# Substitutions in an antibody Fv modelled against a Paenibacillus DUF1878 family protein

Target, a DUF1878 family protein from Paenibacillus (possibly one domain of it): MIILTESLEEKVQRLELYVSLLRQITLEPEQYRLWDWIIANGLNEKQFNEIKNVLKKYVMSLKQETNIPTFDDISTELIQVLSPNEYIANPRGVFQLLRNAVKMAPYQSLQYYLNHTQE

Starting Fv, numbered sequentially along VH and along VL: VH: QVQLVQSGAEVKKPGSSVKVSCKASGGTLFGHAVHWVRQAPGQGLEWMGEITMFVDLTDYNQRFKGRVTITADESTSTAYMELSSLRSEDTAVYYCARLELLEDRNIVAIWGQGTLVTVSS VL: DIVMTQTPLSLSVTPGQPASISCRSSQSLLYNGAFIVLHWYLQKPGQSPQLLIYEASNRASGVPDRFSGSGSGTDFTLKISRVEAEDVGVYYCMQRLLGRLTFGQGTKLEIK

Structure prediction before any mutation:
């Protein structure tokens, strides 16, 4: 017997299940830890592109021998990108973002900021 | 199992340019750093530069600044190295190499087969 | 800017005997107290380089246990406990501090 229609709420729940299952099926989550974190926190394409730009800026800055930016510098920029998500737009969310980023080849040098989070 | 397959050997005249390709099979270059390294006959290994395509990060050995351009094509998972104003001392085997994640660290571990570029008149 | 110096540049070894190759960097390769960014490669005749030891002391997959690496800071050593015929080639140390690569000059290993 065929049910006539799926409610919008039932369709959303089914799609949320499929996204969760597809996230688990992703073959190389350890090589793409930052992408996985972005999906898990529901970030949009604008936020994704802005994160890439901020991380690139700081990777290139670390190659300089003088005037190396601080954790407060990168944290301020990333908090601004992560807003208005109150759960992650804070120093702890920045730390989580960076922990996942440093597992990816282009961002490995950002480990500097994980070791220099002065409190 | 990722393999890097490079374009074939080339013979070039001084003053011209060469563009070597490096394509991933069994995997991707997307989001990975790809390095270019050359080796003149009987000589050691010399780093030329790197690219990480998805994040638009490039870096060059200053020795080649102005003559080397490293690019990539996301749709074909292919990196390119172009060397211009060729001289006889640019005769070398050109390698691409990609990082591999080994126990939480990205290590340069996957090498292409090399492309011989011969510069002669 | 980082200079990598290998010694010796050439080795001739009787099969079954040990070999030792030294690599010295012009600055520390211990990044932020956390990572040793010193790696060893073997290039066999006519082949591409292949990873042998990563982060000073870790053998890559498939590398025999007769190969070992040690060292920290600026001084590093690759040892082969018993040299075999298939170990012939050129050994390179390499650093990847901040994403830029520098290789030592290479050490050519030959069988006597």
């Amino acid at each position: 017997m065929i049910i006539l229609t799926e409610s919008l709420e039932e369709k959303v729940q089914r799609l949320e299940l499929y996204v969760s299952l597809l996230r688990q099926i992703t073959l190389e989550p350890e090589q793409y830890r930052l992408w996985d974190w972005i999906i898990a926190n529901g970030l949009n394409e604008k936020q994704f592109n802005e994160i890439k730009n901020v991380l690139k800026k700081y990777v290139m800055s670390l190659k300089q021998e003088t005037n190396i930016p601080t954790f407060d510098d990168i944290s301020t920029e990333l908090i601004q990108v992560l807003s208005p998500n109150e759960y992650i737009a804070n120093p702890r969310g920045v730390f989580q973002l960076l922990r996942n980023a440093v597992k990816m080849a282009p961002y490995q040098s950002l480990q500097y900021y994980l070791n220099h989070t002065q409190e | 199992q990722v393999q890097l397959v490079q374009s074939g050997a080339e013979v070039k005249k001084p003053g011209s340019s060469v563009k070597v390709s490096c394509k991933a099979s069994g995997g991707t270059l997307f989001g990975h750093a790809v390095h270019w390294v050359r080796q003149a006959p009987g000589q050691g290994l010399e780093w030329m530069g790197e690219i990480t395509m998805f994040v638009d990060l490039t870096d060059y050995n200053q020795r080649f600044k102005g003559r080397v351009t490293i690019t990539a094509d996301e749709s074909t998972s292919t990196a390119y190295m172009e060397l211009s104003s060729l001289r006889s001392e640019d005769t070398a085997v050109y390698y691409c190499a990609r990082l591999e994640l080994l126990e939480d660290r990205n290590i340069v571990a996957i090498w292409g087969q090399g492309t011989l570029v011969t510069v002669s008149s | 800017d980082i200079v990598m110096t290998q010694t010796p540049l050439s080795l001739s070894v009787t099969p079954g005997q040990p070999a030792s190759i030294s690599c010295r960097s012009s600055q520390s390769l211990l990044y932020n107290g956390a990572f040793i960014v010193l790696h060893w490669y073997l290039q066999k005749p006519g082949q591409s380089p292949q990873l042998l030891i990563y982060e000073a002391s870790n053998r890559a997959s498939g590398v025999p246990d007769r190969f070992s690496g040690s060292g920290s800071g600026t001084d590093f050593t690759l040892k082969i406990s018993r040299v075999e015929a298939e170990d012939v080639g050129v050994y390179y140390c390499m650093q990847r501090l901040l994403g830029r690569l520098t290789f030592g000059q290479g050490t050519k290993l030959e069988i006597k």

Every statement about binding was inferred from predicted structures, and nothing was measured.

## Step 1: VL F35Y

VL F35Y, in CDR-L1, gave a poorer predicted binder than the starting design, which remained the incumbent. VL Phe35 had rested against target Gln111. Tyrosine added only a hydroxyl, yet the variant could not be placed reliably, so its contacts offered no explanation.

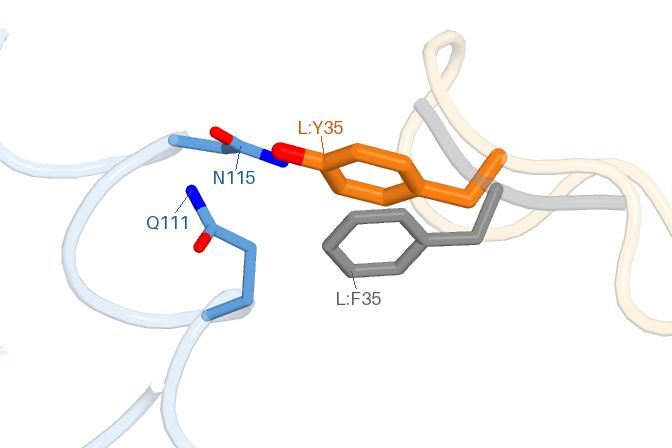
VL F35Y beside target Gln111 and Asn115, with the old side chain gray, the new one orange and target residues blue. In every panel, a dashed line is a polar contact in that particular model; the text follows the consensus of the predictions, so the two can differ.

## Step 2: VH D59E

The CDR-H2 substitution VH D59E was a predicted loss. VH Asp59 had formed a salt bridge with target Lys63, whereas the variant had no well-defined binding mode. Since glutamate kept the charge, its extra length may have suited the pairing less well.

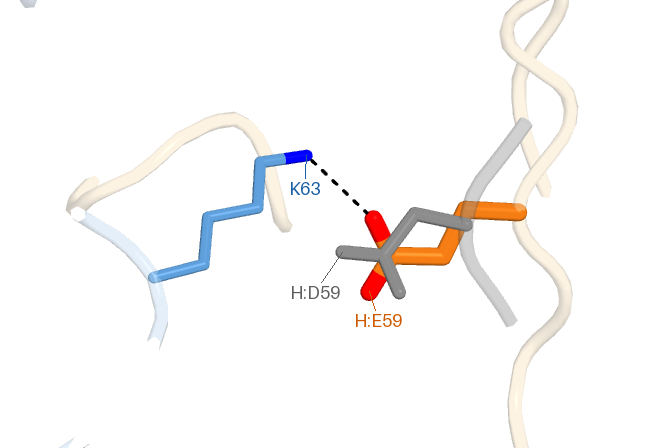
VH D59E beside target Lys63.

## Step 3: VH D104G

A predicted loss followed VH D104G in CDR-H3. Glycine removed the carboxylate that had paired with target Lys103, and the modelled complex became uncertain. The missing charge or a more flexible loop could have been responsible.

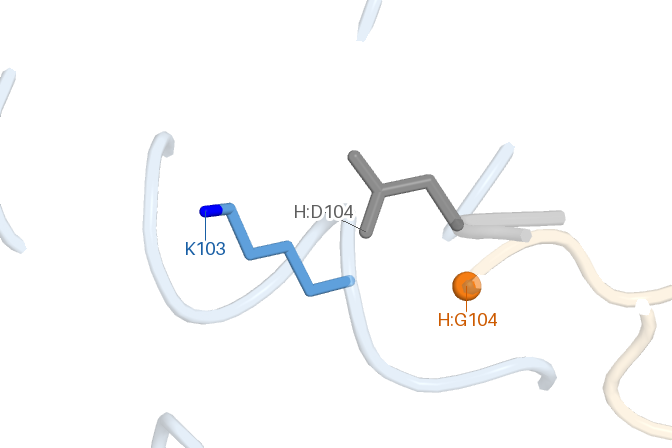
VH D104G beside target Lys103.

## Step 4: VL R100W

With VL R100W in CDR-L3, the Fv was a poorer predicted binder. VL Arg100 had lain against target Lys63 despite their like charges. Tryptophan removed that repulsion but yielded no dependable complex, perhaps because its rigid ring fitted less easily than a flexible chain.

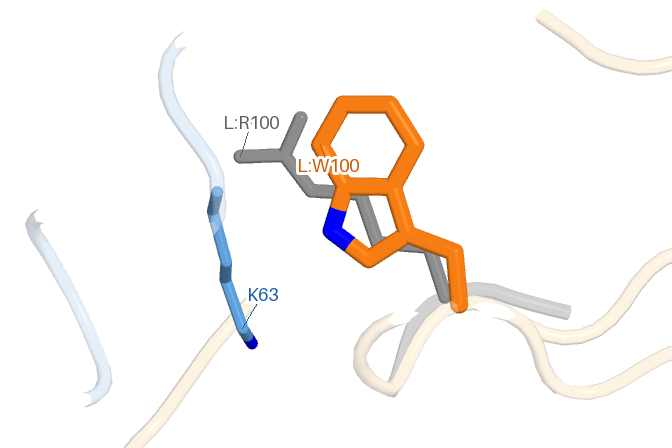
VL R100W beside target Lys63.

## Step 5: VH L101K

VH L101K, in CDR-H3, brought a predicted loss. VH Leu101 had packed against target Glu30 and Gln31. Lysine might in principle have paired with the glutamate, but no reliable arrangement emerged, suggesting that nonpolar packing mattered more here.

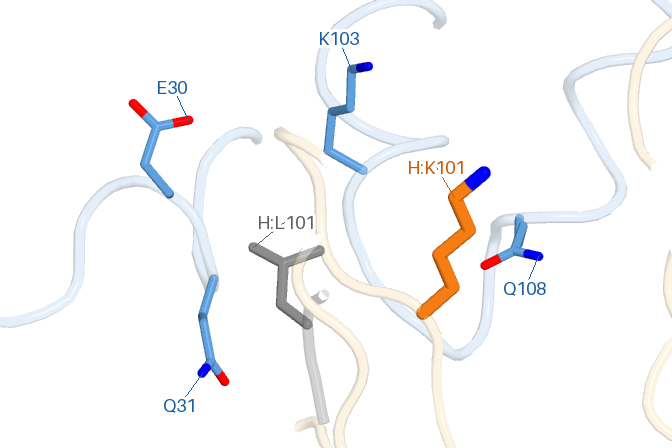
VH L101K, laid onto the earlier design's pose, with target Glu30, Gln31, Lys103 and Gln108.

## Step 6: VL N32A

VL N32A, in CDR-L1, gave a better predicted binder, which became the incumbent. VL Asn32 had contacted target Tyr112 and His116. Alanine lay against target Gln111 instead and kept the backbone hydrogen bond to target Asn115. VL Ala34 also reached target Gln111, and VL Asp1 no longer sat near the like-charged target Glu65. The smaller side chain may have let the loop settle closer to the helix.

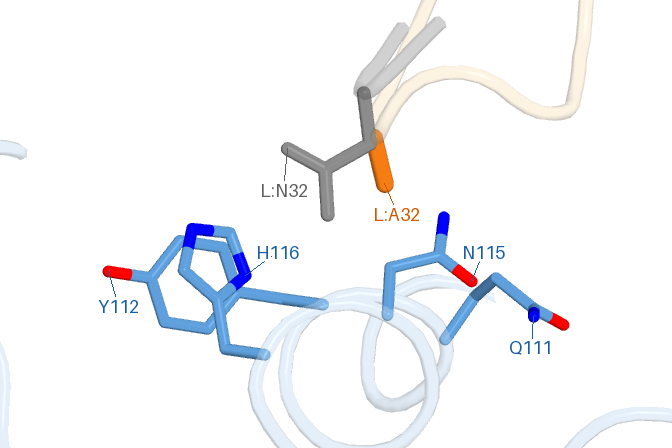
VL N32A with target Gln111, Tyr112, Asn115 and His116.

## Step 7: VL G33S

Predicted binding was essentially unchanged by VL G33S in CDR-L1, and the substitution was not kept. Glycine and serine both only grazed target Asn115, consistent with a position at the edge of the interface.

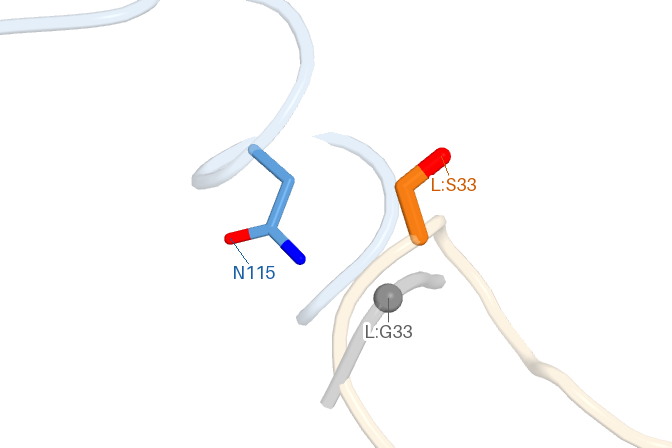
VL G33S beside target Asn115.

## Step 8: VH L57D

VH L57D, in CDR-H2, caused a large predicted loss. VH Leu57 had made hydrophobic contact with target Val59, and the variant could not be positioned with confidence. A short, charged side chain probably gave up that packing while being costly to strip of water.

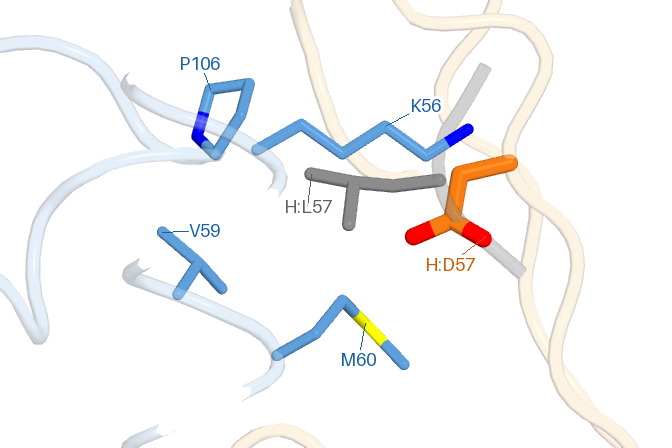
VH L57D with target Lys56, Val59, Met60 and Pro106.

## Step 9: VH N106Y and VL F35H

Together, VH N106Y in CDR-H3 and VL F35H in CDR-L1 made a poorer predicted binder. VH Tyr106 kept the hydrogen bond to the target Lys103 backbone and spread over target Gln31, Lys103 to Ala105 and Gln108, but lost the backbone hydrogen bond to Gln108. VL His35 made no stable contact, where phenylalanine had touched target Gln108 and Gln111. VH Leu101 also parted from target Glu30, and VL Ala34 from target Gln111. Looser CDR-L1 packing was a plausible cause, although neither substitution was tested alone.

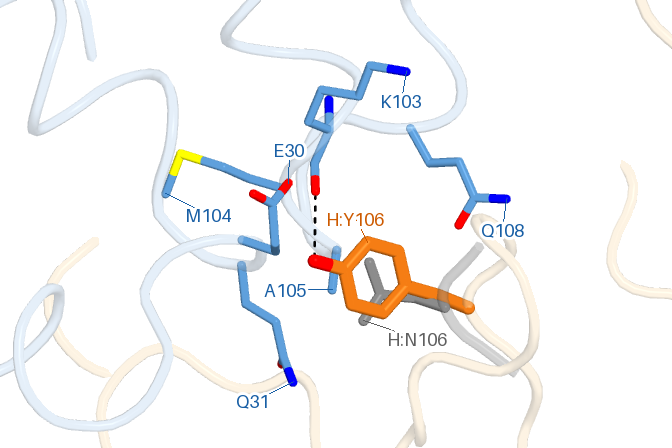
VH N106Y with target Glu30, Gln31, Lys103, Met104, Ala105 and Gln108.

## Step 10: VH V55D and VL F35Y

Pairing VH V55D in CDR-H2 with VL F35Y produced a predicted loss. VH Val55 had nestled among target Trp35, Lys52, Pro106 and Tyr107, and VL Phe35 against target Gln108 and Gln111. The variant gave no trustworthy complex. Aspartate seemed ill suited to valine's largely nonpolar surroundings, but the tyrosine had also fared poorly alone in step 1.

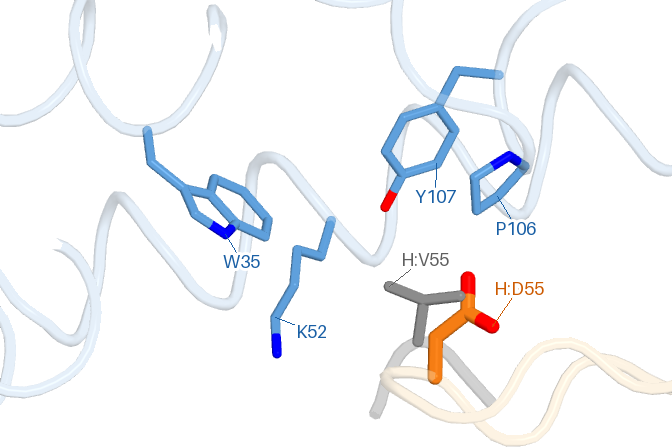
VH V55D with target Trp35, Lys52, Pro106 and Tyr107.

## Step 11: VL A32L

The CDR-L1 variant VL A32L was a poorer predicted binder. VL Ala32 had touched target Gln111 and hydrogen-bonded through its backbone to target Asn115; with leucine, the placement was uncertain. Alanine's advantage over both asparagine and leucine pointed to small size as the useful property.

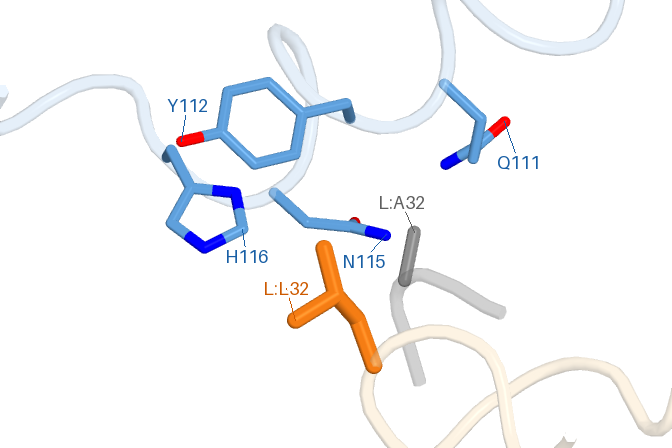
VL A32L with target Gln111, Tyr112, Asn115 and His116.

## Step 12: VH F30I

VH F30I, in CDR-H1, brought a predicted gain and was carried forward. In the incumbent, VH Phe30 had only brushed target Tyr32. Isoleucine packed against target Gln24 while its backbone hydrogen-bonded to target Tyr32, so the smaller, branched side chain may have seated the loop better.

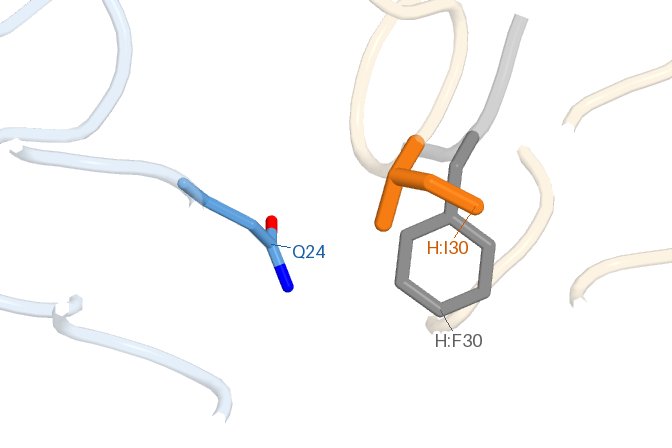
VH F30I beside target Gln24.

## Step 13: VH V55F and VH D56Q

Combining VH V55F and VH D56Q in CDR-H2 led to a large predicted loss. VH Val55 had sat among target Trp35, Lys52, Pro106 and Tyr107, and the VH Asp56 backbone had hydrogen-bonded to target Lys56. No convincing complex was obtained for the variant. Crowding by the ring and removal of an acid near the target lysines were both possible causes and could not be separated.

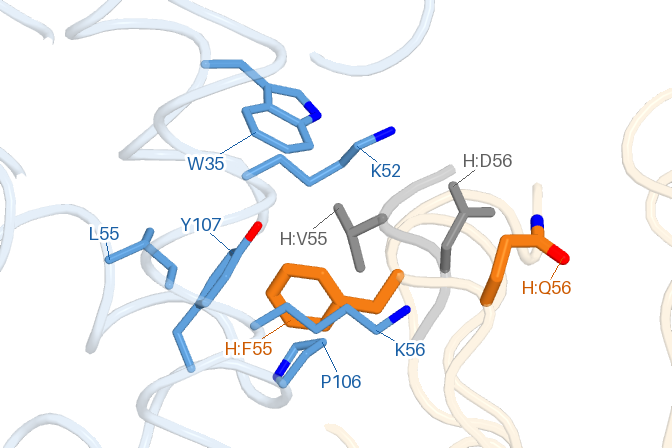
VH V55F and VH D56Q with target Trp35, Lys52, Leu55, Lys56, Pro106 and Tyr107.

## Step 14: VH T58M and VH N106L

VH T58M in CDR-H2 with VH N106L in CDR-H3 was neutral for predicted binding, and the incumbent stood. Methionine, like threonine, scarcely reached target Met60. VH Leu106 covered target Lys103 to Ala105 and Gln108, where asparagine had contacted only Ala105, and VH Asp56 gained a salt bridge to target Lys56. The contacts did not explain the lack of benefit.

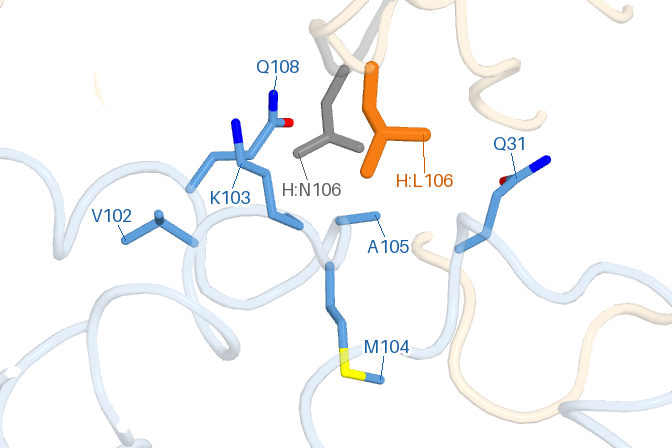
VH N106L with target Gln31, Val102, Lys103, Met104, Ala105 and Gln108.

## Step 15: VH F54T and VH D104V

VH F54T in CDR-H2 and VH D104V in CDR-H3 gave a far poorer predicted binder. VH Phe54 had packed among target Leu21, Trp35 and Phe48, with a backbone hydrogen bond to target Lys52; threonine made only glancing contacts. In the incumbent, VH Asp104 had paired with target Arg33 near the like-charged target Glu30. Valine instead touched target Lys103 and made a backbone hydrogen bond to target Gln108.

Elsewhere, VH His32 traded its hydrogen bond to target Tyr32 for contact with target Glu28, VH Thr28 left target Leu27, and VH Asp56 paired with target Lys56. Lost aromatic packing probably contributed, but its share was not isolated.

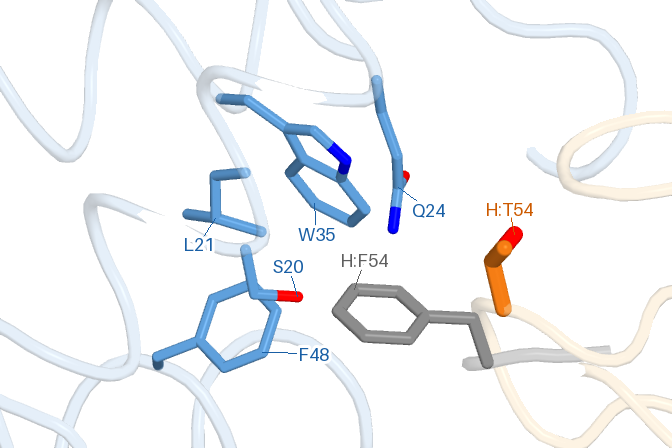
VH F54T with target Ser20, Leu21, Gln24, Trp35 and Phe48.

## Step 16: VL Y31F

VL Y31F, in CDR-L1, left predicted binding about level and was not retained. The hydrogen bond to the target Ser109 backbone disappeared, while the ring stayed against that serine and reached target Tyr112. VH Phe54 also met target Gln24, and VH Arg105 met target Gln108. The added packing may have offset the lost bond.

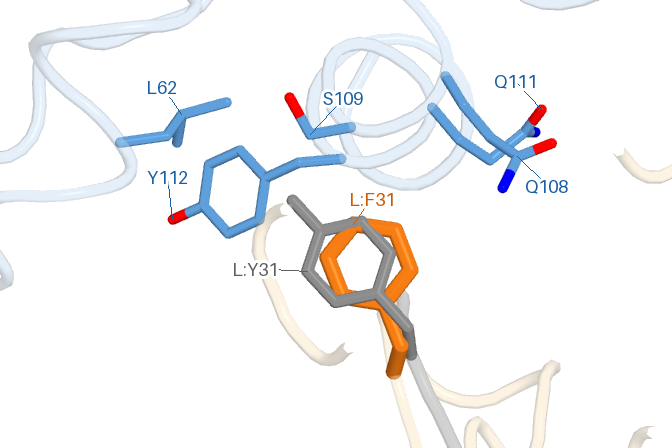
VL Y31F with target Leu62, Gln108, Ser109, Gln111 and Tyr112.

## Step 17: VH L57F and VL F35Y

VH L57F in CDR-H2 with VL F35Y in CDR-L1 yielded a large predicted gain, and both were kept. Leucine had contacted only target Val59, whereas VH Phe57 also covered target Lys56, Met60 and Pro106. VL Tyr35 stayed against target Gln111, added packing on target Gln108 and hydrogen-bonded to its backbone. The VH Gly31 backbone bonded to target Tyr32, and VH Phe54 extended to target Ser20 and Gln24. In exchange, VH Thr28 left target Leu27, VH His32 left target Gln31, and VH Glu50 lost its salt bridge to target Lys63.

VL F35Y alone had been a predicted loss in the starting design, so its effect may have depended on its surroundings, or VH L57F may have outweighed it. No variant distinguished these readings.

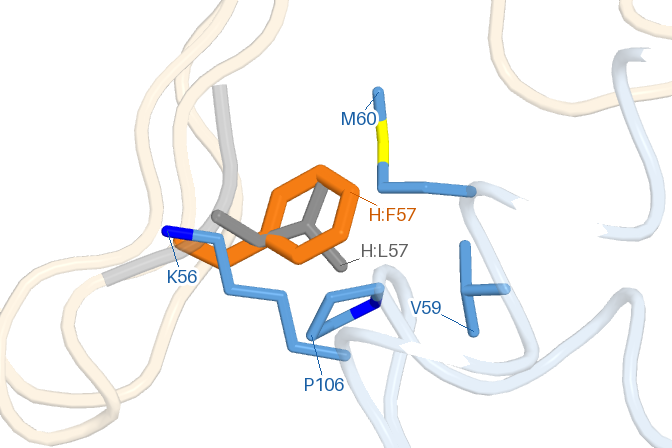
VH L57F with target Lys56, Val59, Met60 and Pro106.

## The resulting design

The best design came from step 17 and carried VH F30I, VH L57F, VL N32A and VL F35Y. It was a far better predicted binder than the start, with a confidently modelled interface.

Final Fv: VH: QVQLVQSGAEVKKPGSSVKVSCKASGGTLIGHAVHWVRQAPGQGLEWMGEITMFVDFTDYNQRFKGRVTITADESTSTAYMELSSLRSEDTAVYYCARLELLEDRNIVAIWGQGTLVTVSS VL: DIVMTQTPLSLSVTPGQPASISCRSSQSLLYAGAYIVLHWYLQKPGQSPQLLIYEASNRASGVPDRFSGSGSGTDFTLKISRVEAEDVGVYYCMQRLLGRLTFGQGTKLEIK

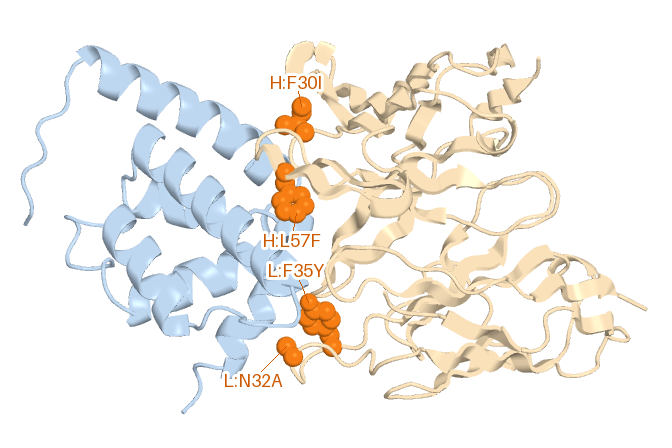
The whole final complex, with the target pale blue, the binder pale orange and side chains differing from the start as orange spheres.

## What the predictions favored

The predictions favored a hydrophobic CDR-H2: an aromatic ring at VH 54 against target Leu21, Trp35 and Phe48, a compact valine at VH 55, and a large nonpolar residue at VH 57 over target Val59. Phenylalanine there did best in combination with VL Tyr35 against target Gln108 and Gln111. They also favored a small residue at VL 32, isoleucine at VH 30, leucine at VH 101, and aspartates at VH 59 and VH 104 facing target Lys63 and Lys103.

VL 31, VL 33 and, jointly, VH 58 and VH 106 tolerated some change without benefit. The changes to avoid were aspartate at VH 57, lysine at VH 101, a longer acid at VH 59, glycine at VH 104, bulk at VL 32 and tryptophan at VL 100. On the weaker evidence of paired substitutions, the predictions also disfavored shrinking VH 54, adding charge or bulk at VH 55, and histidine at VL 35.